Substitutions in a nanobody against a response regulator

The target is a response regulator from Pseudomonadota.

Target sequence: MIKNHFIIAIVDDDIRLLESMEDLLESAGYNVCCYHSAVSLLRKGMSDIDLIITDISMPEMDGFELMKIVRRISPKTPVFLITGRHEIADQRRAQEVSYLFRKPFDEKELLTAIGKVLHEHLEED

Starting nanobody, numbered sequentially along its chain: EVQLVESGGGLVQPGGSLRLSCAASGSTFGSLIMAWYRQAPGKGRELVAGIARFGITIYADSVKGRFTISRDNAKNTLYLQMNSLRPEDTAVYYCAFEQFRGGGISTTRYWGQGTLVTVSS

This is the structural model for those sequences.
Amino acid sequence: MIKNHFIIAIVDDDIRLLESMEDLLESAGYNVCCYHSAVSLLRKGMSDIDLIITDISMPEMDGFELMKIVRRISPKTPVFLITGRHEIADQRRAQEVSYLFRKPFDEKELLTAIGKVLHEHLEED
Amino acid sequence: EVQLVESGGGLVQPGGSLRLSCAASGSTFGSLIMAWYRQAPGKGRELVAGIARFGITIYADSVKGRFTISRDNAKNTLYLQMNSLRPEDTAVYYCAFEQFRGGGISTTRYWGQGTLVTVSS
Repeated sequence: MIKNHFIIAIVDDDIRLLESMEDLLESAGYNVCCYHSAVSLLRKGMSDIDLIITDISMPEMDGFELMKIVRRISPKTPVFLITGRHEIADQRRAQEVSYLFRKPFDEKELLTAIGKVLHEHLEED
Repeated sequence: EVQLVESGGGLVQPGGSLRLSCAASGSTFGSLIMAWYRQAPGKGRELVAGIARFGITIYADSVKGRFTISRDNAKNTLYLQMNSLRPEDTAVYYCAFEQFRGGGISTTRYWGQGTLVTVSS
């Protein structure tokens, strides 16, 4: 299989999720970089990353904070949020996000959303 | 509410240095990013440097290696050390603090009034 040119960063402190997401996205032809924390992603840098998929509930810096920082330093880089929680404290913030996926997520739905976002970027120029 | 006051701007020759300060008053709890922006005449505001939690620093490519952002939490003050200044660095420099608002993902970004930096031979 020939991989496309897109690089997707996956951010989650759960190694099992990182591995399963990496397998899914690589089988779909994407290049994947895995990060165990938001801080490790930000320290490494994002210059080559086309899409970030991050868990919301992470130690130290959560996915909402990461999303806002990315918007300030790389505003063209889309961010998808994933969560396994139904708890009320997160529901208000989650309702304001355009790309939110709940665990266990539908793999076809995720891949469709990824394709839309990356191809829409190309259509603008 | 957060109020921000910049200082340290002035006229300097190319190759010179300036240190900008941004004194913050009011509540700064929950700040996700503190940053310096600049606006040259006839242009929009652009990010120059930012600092987030856990020592994360961000720099625009045009200033990387010449400018250093830092903060002093005890004094509630953000700094921008500007070295090797060039005429294209001439701008009004603004301090900005961004915080989450309430229980949603909306943020409020507070701005200072700006300090003028002029780099002229």

All structures and effects on binding here are computed predictions, not measurements.

Q: Would L32D disrupt binding to the target?

A: Yes, predicted binding is severely disrupted. In the starting design, L32 in the binder's CDR1 rests against target E65, K68 and I69, and with aspartate there is no reliable pose. Leucine probably suits I69 and the hydrocarbon stems of its charged neighbours, whereas a carboxylate is costly to bury and may repel E65. The starting design remains the parent.

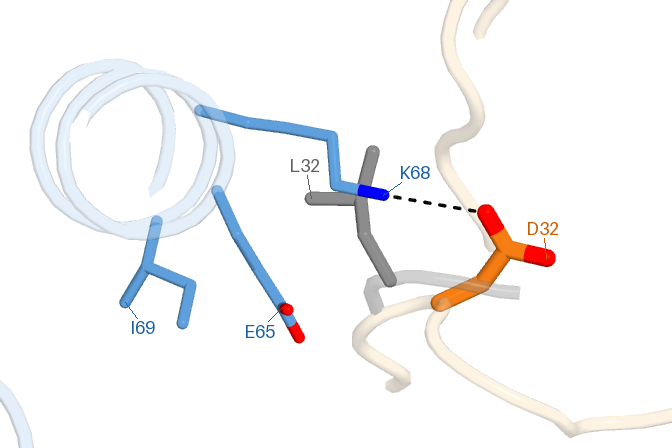
L32D beside target E65, K68 and I69, with the old side chain gray, the new one orange and target residues blue. Only one of the repeated predictions is pictured each time, with dashes for its possible hydrogen bonds; the text goes by what most predictions agree on, which may be fewer bonds.

Q: How would binding shift if the binder took on I58L/Q99Y/F100M?

A: It would probably strengthen. In CDR2, L58 meets target I73 as isoleucine did. In CDR3, position 99 has no lasting contact before or after, while M100 keeps phenylalanine's contacts with target E65 and K68 and adds F64. Flexible methionine may fit this surface better than a rigid ring, though the trial cannot assign credit. This variant becomes the parent.

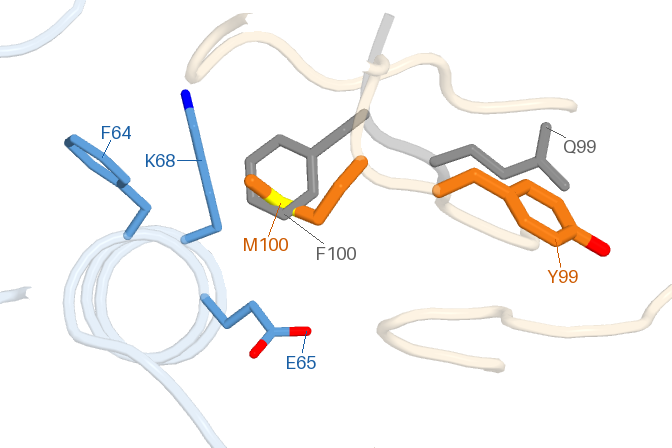
F100M and Q99Y, with target F64, E65 and K68.

Q: Does I56T/G103P/R109Q bring about stronger binding than the parent's?

A: No, predicted binding weakens greatly, and no dependable pose remains. The parent's I56, in CDR2, lies against target V39, L42 and R43, a largely nonpolar patch that threonine may cover poorly. Binder G103 has no steady contact, but proline could constrain CDR3. Removing the binder's R109 charge from beside target R72 might seem helpful, but any benefit is hidden here. The parent stays.

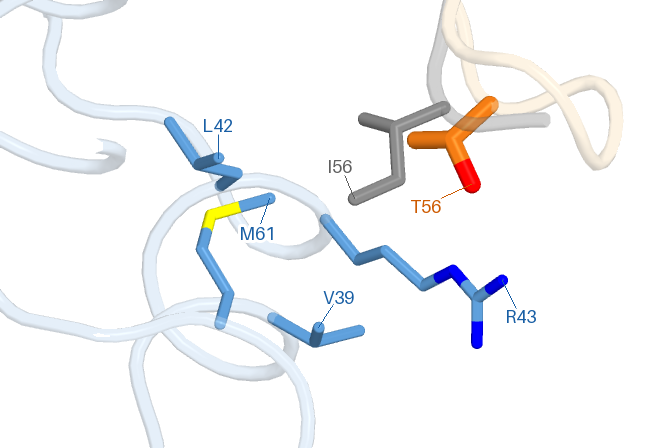
I56T laid onto the parent's pose, with target V39, L42, R43 and M61.

Q: Could you tell me whether I56F improves affinity for the target?

A: No, predicted affinity drops sharply. This substitution alone leaves the binder without a convincing pose. Phenylalanine is hydrophobic like isoleucine, so the site formed by target V39, L42 and R43 seems to need a particular shape as well as a nonpolar side chain. The parent keeps I56.

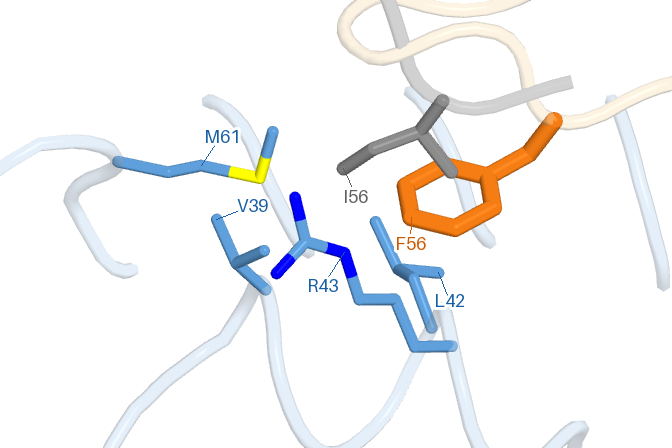
I56F, with target V39, L42, R43 and M61.

Q: Would L32F/R53D/E98R disrupt binding?

A: Yes, the predicted loss is large, and the binder cannot be placed with confidence. In the parent, R53 in CDR2 forms a salt bridge with target E65 and a hydrogen bond to the target's E60 backbone, while E98 in CDR3 pairs with target R72. Reversing both charges would turn these attractions into repulsions. That is a plausible cause, although the bulkier ring at binder position 32 may contribute. Nothing is carried forward.

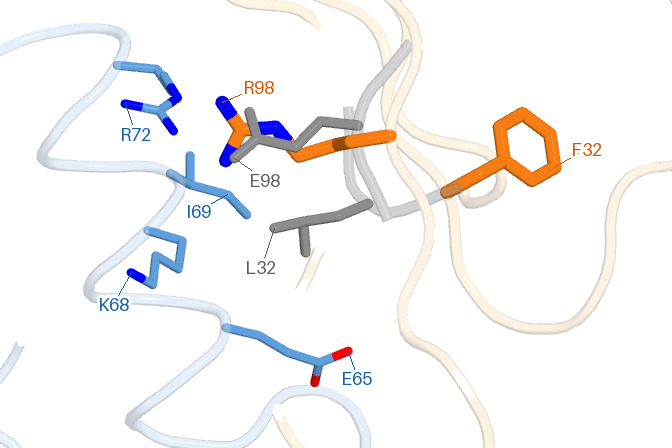
E98R and L32F laid onto the parent's pose, with target E65, K68, I69 and R72.

Q: How would binding shift with L32F/F54Y/I56L?

A: It would likely weaken greatly, with no trustworthy pose. The parent's F54, in CDR2, touches target E60 and M61 and hydrogen-bonds through its backbone to target R43. Tyrosine adds a hydroxyl there, leucine moves the branch point at position 56, and phenylalanine enlarges position 32. These modest changes together may spoil a close fit, but none can be singled out. The parent stands.

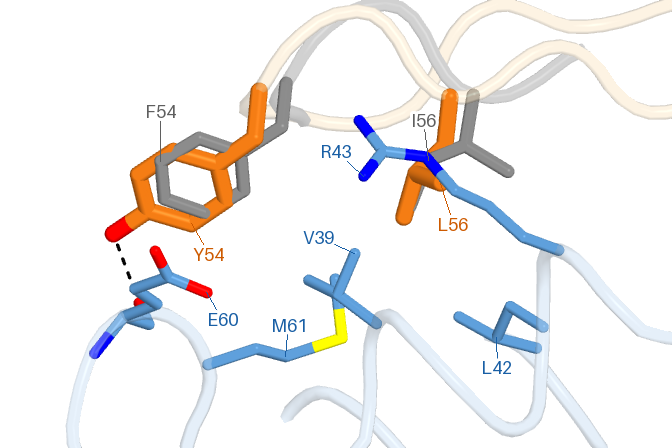
F54Y and I56L, with target V39, L42, R43, E60 and M61.

Q: Does F54Y/E98Q/R109T bind more strongly than the parent?

A: No, modelled binding is far weaker, again without a reliable pose. Threonine removes the like charge near target R72, but glutamine gives up the binder's E98 salt bridge to that same arginine. The tyrosine hydroxyl may also be unwelcome near target E60 and M61, though F54Y is never tested alone. These substitutions are dropped.

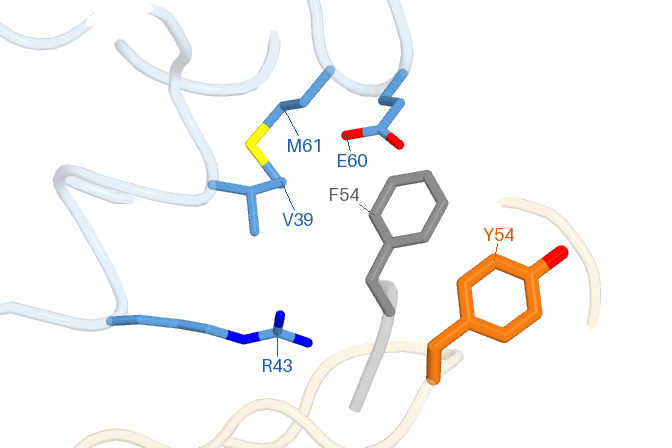
F54Y laid onto the parent's pose, with target V39, R43, E60 and M61.

Q: Does A52I/F54L/T107W improve affinity?

A: No, predicted affinity drops. In CDR2, A52 only grazes target I69, whereas I52 packs against it and target L42. L54 keeps target E60 but loses M61 and the backbone bond to R43. In CDR3, W107 adds target E65 to threonine's contact with K68, and binder E98 gains a salt bridge to K68.

However, binder M100 and I105 both leave target F64, and I105 loses its backbone bond to target K68. The added bulk may displace CDR3, costing more than the new contacts return. The parent is retained.

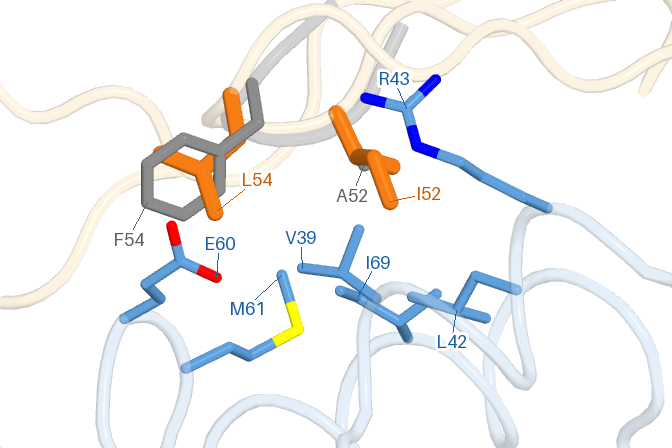
F54L and A52I, with target V39, L42, R43, E60, M61 and I69.

Q: Would G102R disrupt binding?

A: No, predicted binding looks about the same. Neither glycine nor arginine at this CDR3 position makes a steady contact with the target, which probably explains the tolerance. Binder M100 slips off target F64 with no evident penalty, suggesting that this contact is not decisive. The parent is unchanged.

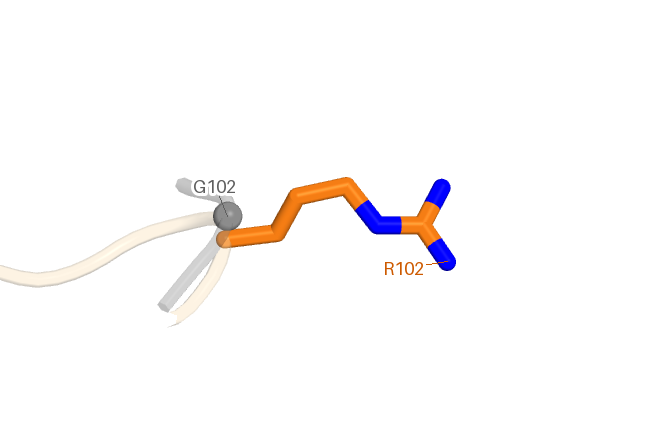
G102R, with no target residue close enough to be drawn.

Q: How would binding shift if the binder took on I56S/E98T/M100Y?

A: It would likely weaken greatly, and no credible pose emerges. Serine offers little to the target's V39 and L42 patch, threonine cannot form a salt bridge with target R72, and tyrosine puts a rigid, polar-tipped ring where methionine meets target F64, E65 and K68. Any of these could contribute, and the parent stays.

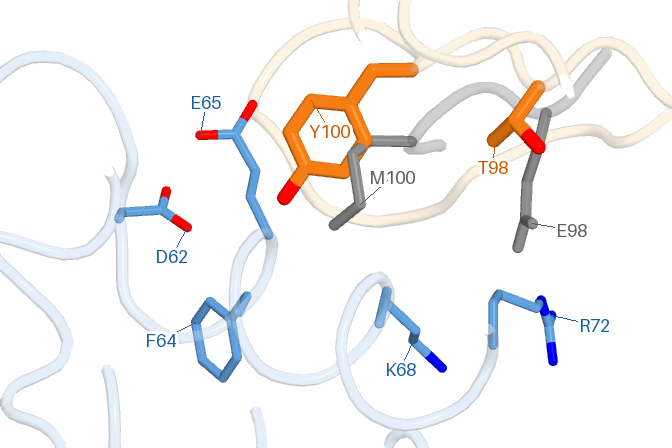
M100Y and E98T laid onto the parent's pose, with target D62, F64, E65, K68 and R72.

Q: Does T107S bring about stronger binding than the parent's?

A: Yes, stronger binding is predicted. Threonine only packs against target K68, while serine also forms a hydrogen bond to it. Binder E98 now touches K68 too, and binder I105 reaches target M67. Losing the methyl group may let the hydroxyl turn toward the lysine and CDR3 settle closer. The gain belongs to this single substitution, and the variant becomes the parent.

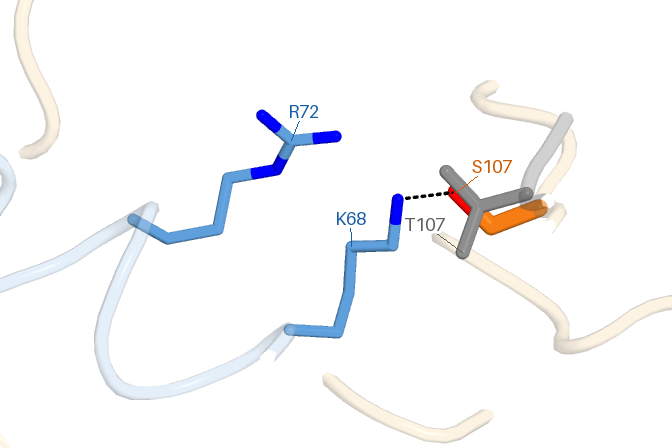
T107S, with target K68 and R72.

Q: Could you tell me whether F54G improves affinity?

A: No, affinity is expected to drop. Glycine keeps the backbone bond to target R43 but loses the ring's packing against target V39, E60 and M61. Binder R53 also loses its bond to the target's E60 backbone, and the newly gained E98 and I105 contacts disappear. The ring therefore seems both to cover the target and to steady the binder's pose. The parent keeps F54.

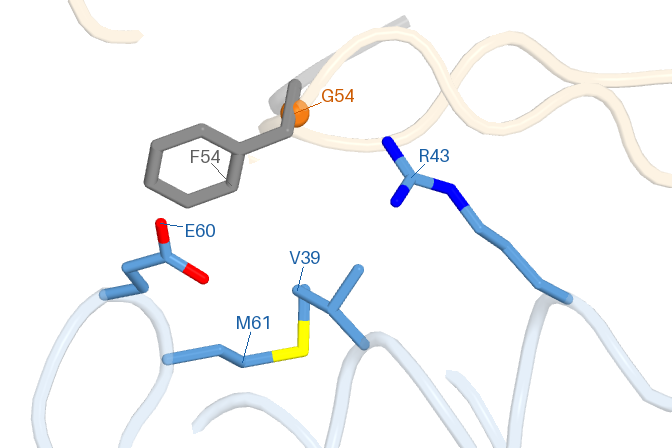
F54G, with target V39, R43, E60 and M61.

Q: Would F54H/G104S/S107G disrupt binding?

A: Yes, predicted binding suffers badly. H54 retains target V39, E60 and the bond to R43, and hydrogen-bonds to the E60 backbone, but loses M61. Binder R53 loses its own bond to E60. In CDR3, S104 bonds to target E96, where glycine only brushed F64 and Q95, and G107 all but lets go of target K68.

Binder I105 also engages target E96 and binder E98 pairs with target K68, while the framework's L47 leaves target R72. The new polar contacts apparently cannot replace the lost packing and the S107 hydrogen bond. The parent stands.

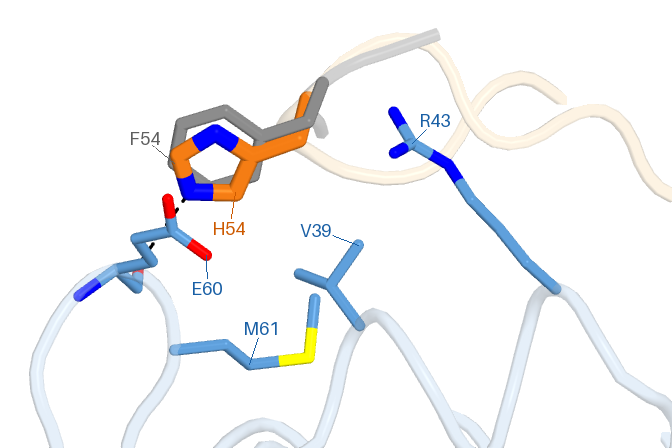
F54H, with target V39, R43, E60 and M61.

Q: How would binding shift with I33L/G102R/S106E?

A: It would probably strengthen. In CDR1, L33 packs against target R72, and in CDR3, E106 forms a salt bridge with target K68; neither position had a steady contact before. Binder S107 loses its hydrogen bond to K68 and binder E98 its packing there, so the lysine effectively changes partners. R102 still has no lasting contact and made little difference alone, which points toward L33, E106 or both. This variant becomes the parent.

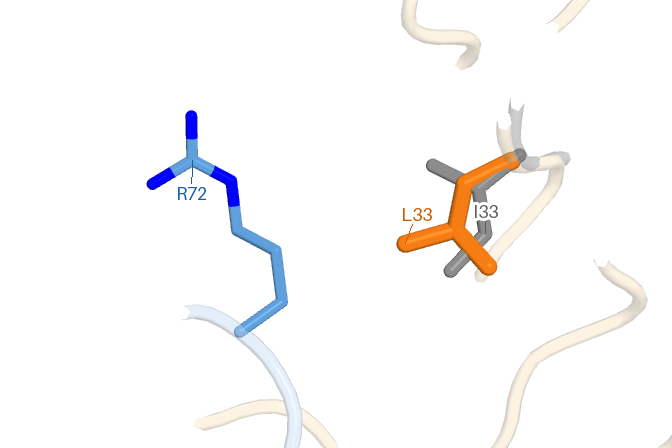
I33L, with target R72.

Q: Does L58P/G104D/I105L bind more strongly than the parent?

A: No, predicted binding weakens. P58 still touches target I73, and D104, like glycine, only skims target F64. L105 keeps target F64 and R93 but trades V97 for D90 and A94. Binder R102 gains bonds to the target backbone at M58 and E60, and binder E98 touches target K68 again.

Meanwhile binder L47 loses target R72 and I73, and binder R53 loses its bond to target E60. The binder may have tilted toward CDR3 at the expense of its framework contacts. The parent is kept.

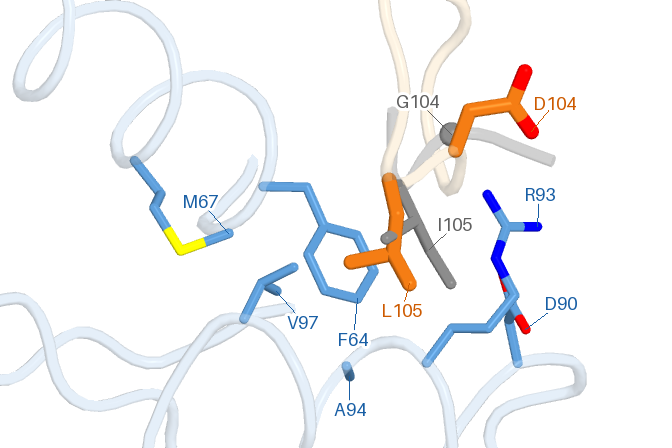
I105L and G104D, with target F64, M67, D90, R93, A94 and V97.

Q: Does L32F/G104I/S107D improve affinity?

A: No, predicted affinity drops. F32 meets target E65, K68 and I69 as leucine did, and I104 finds no steady partner. D107 exchanges packing on target K68 for a salt bridge with R72. Binder E106 loses its bridge to target K68, binder I56 loses target R43, and binder M100 loses target F64. Adjacent acids at 106 and 107 may distort the loop, though the contacts do not isolate a cause. The parent stays.

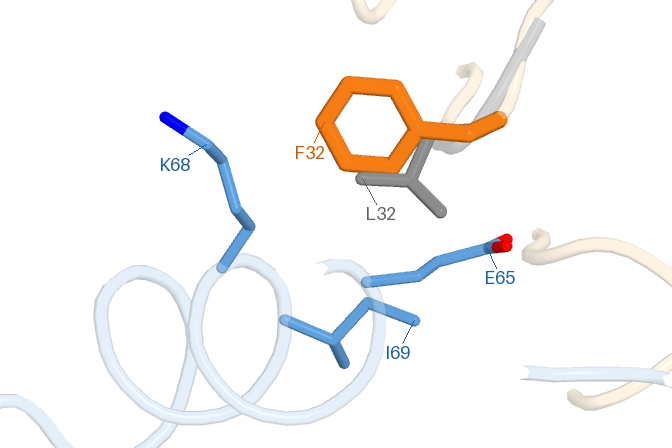
L32F, with target E65, K68 and I69.

The best design overall carries I33L/I58L/Q99Y/F100M/G102R/S106E/T107S. It has a confidently modelled interface and is predicted to bind far better than the starting nanobody.

Final sequence: EVQLVESGGGLVQPGGSLRLSCAASGSTFGSLLMAWYRQAPGKGRELVAGIARFGITLYADSVKGRFTISRDNAKNTLYLQMNSLRPEDTAVYYCAFEYMRRGGIESTRYWGQGTLVTVSS

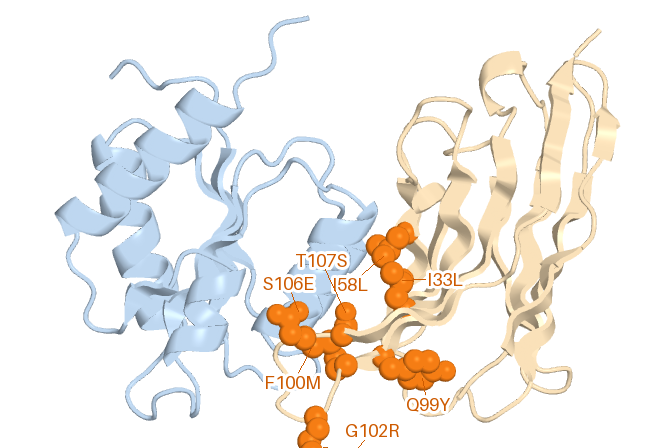
The final complex, with the target pale blue, the binder pale orange and side chains that differ from the start as orange spheres.

The predictions favor closely fitted nonpolar side chains on the binder: L32 against target I69 and the stems of E65 and K68, F54 against V39 and E60, and I56 against V39, L42 and R43. Single substitutions support each of these choices. The best design also sets L47 and L58 on target I73, L33 on target R72, and M100 and I105 on target F64, though their separate contributions are untested.

Around this packing, the predictions favor complementary charges, with binder R53 facing target E65, binder E98 facing target R72, and binder E106 facing target K68. Small, polar serine suits binder position 107, while position 102 tolerates glycine or arginine. The changes to avoid are an acid at binder position 32, a ring at 56, loss of the ring at 54 and, less certainly, removal or reversal of the paired charges. New contacts tend not to pay in these predictions when they come at the cost of established ones.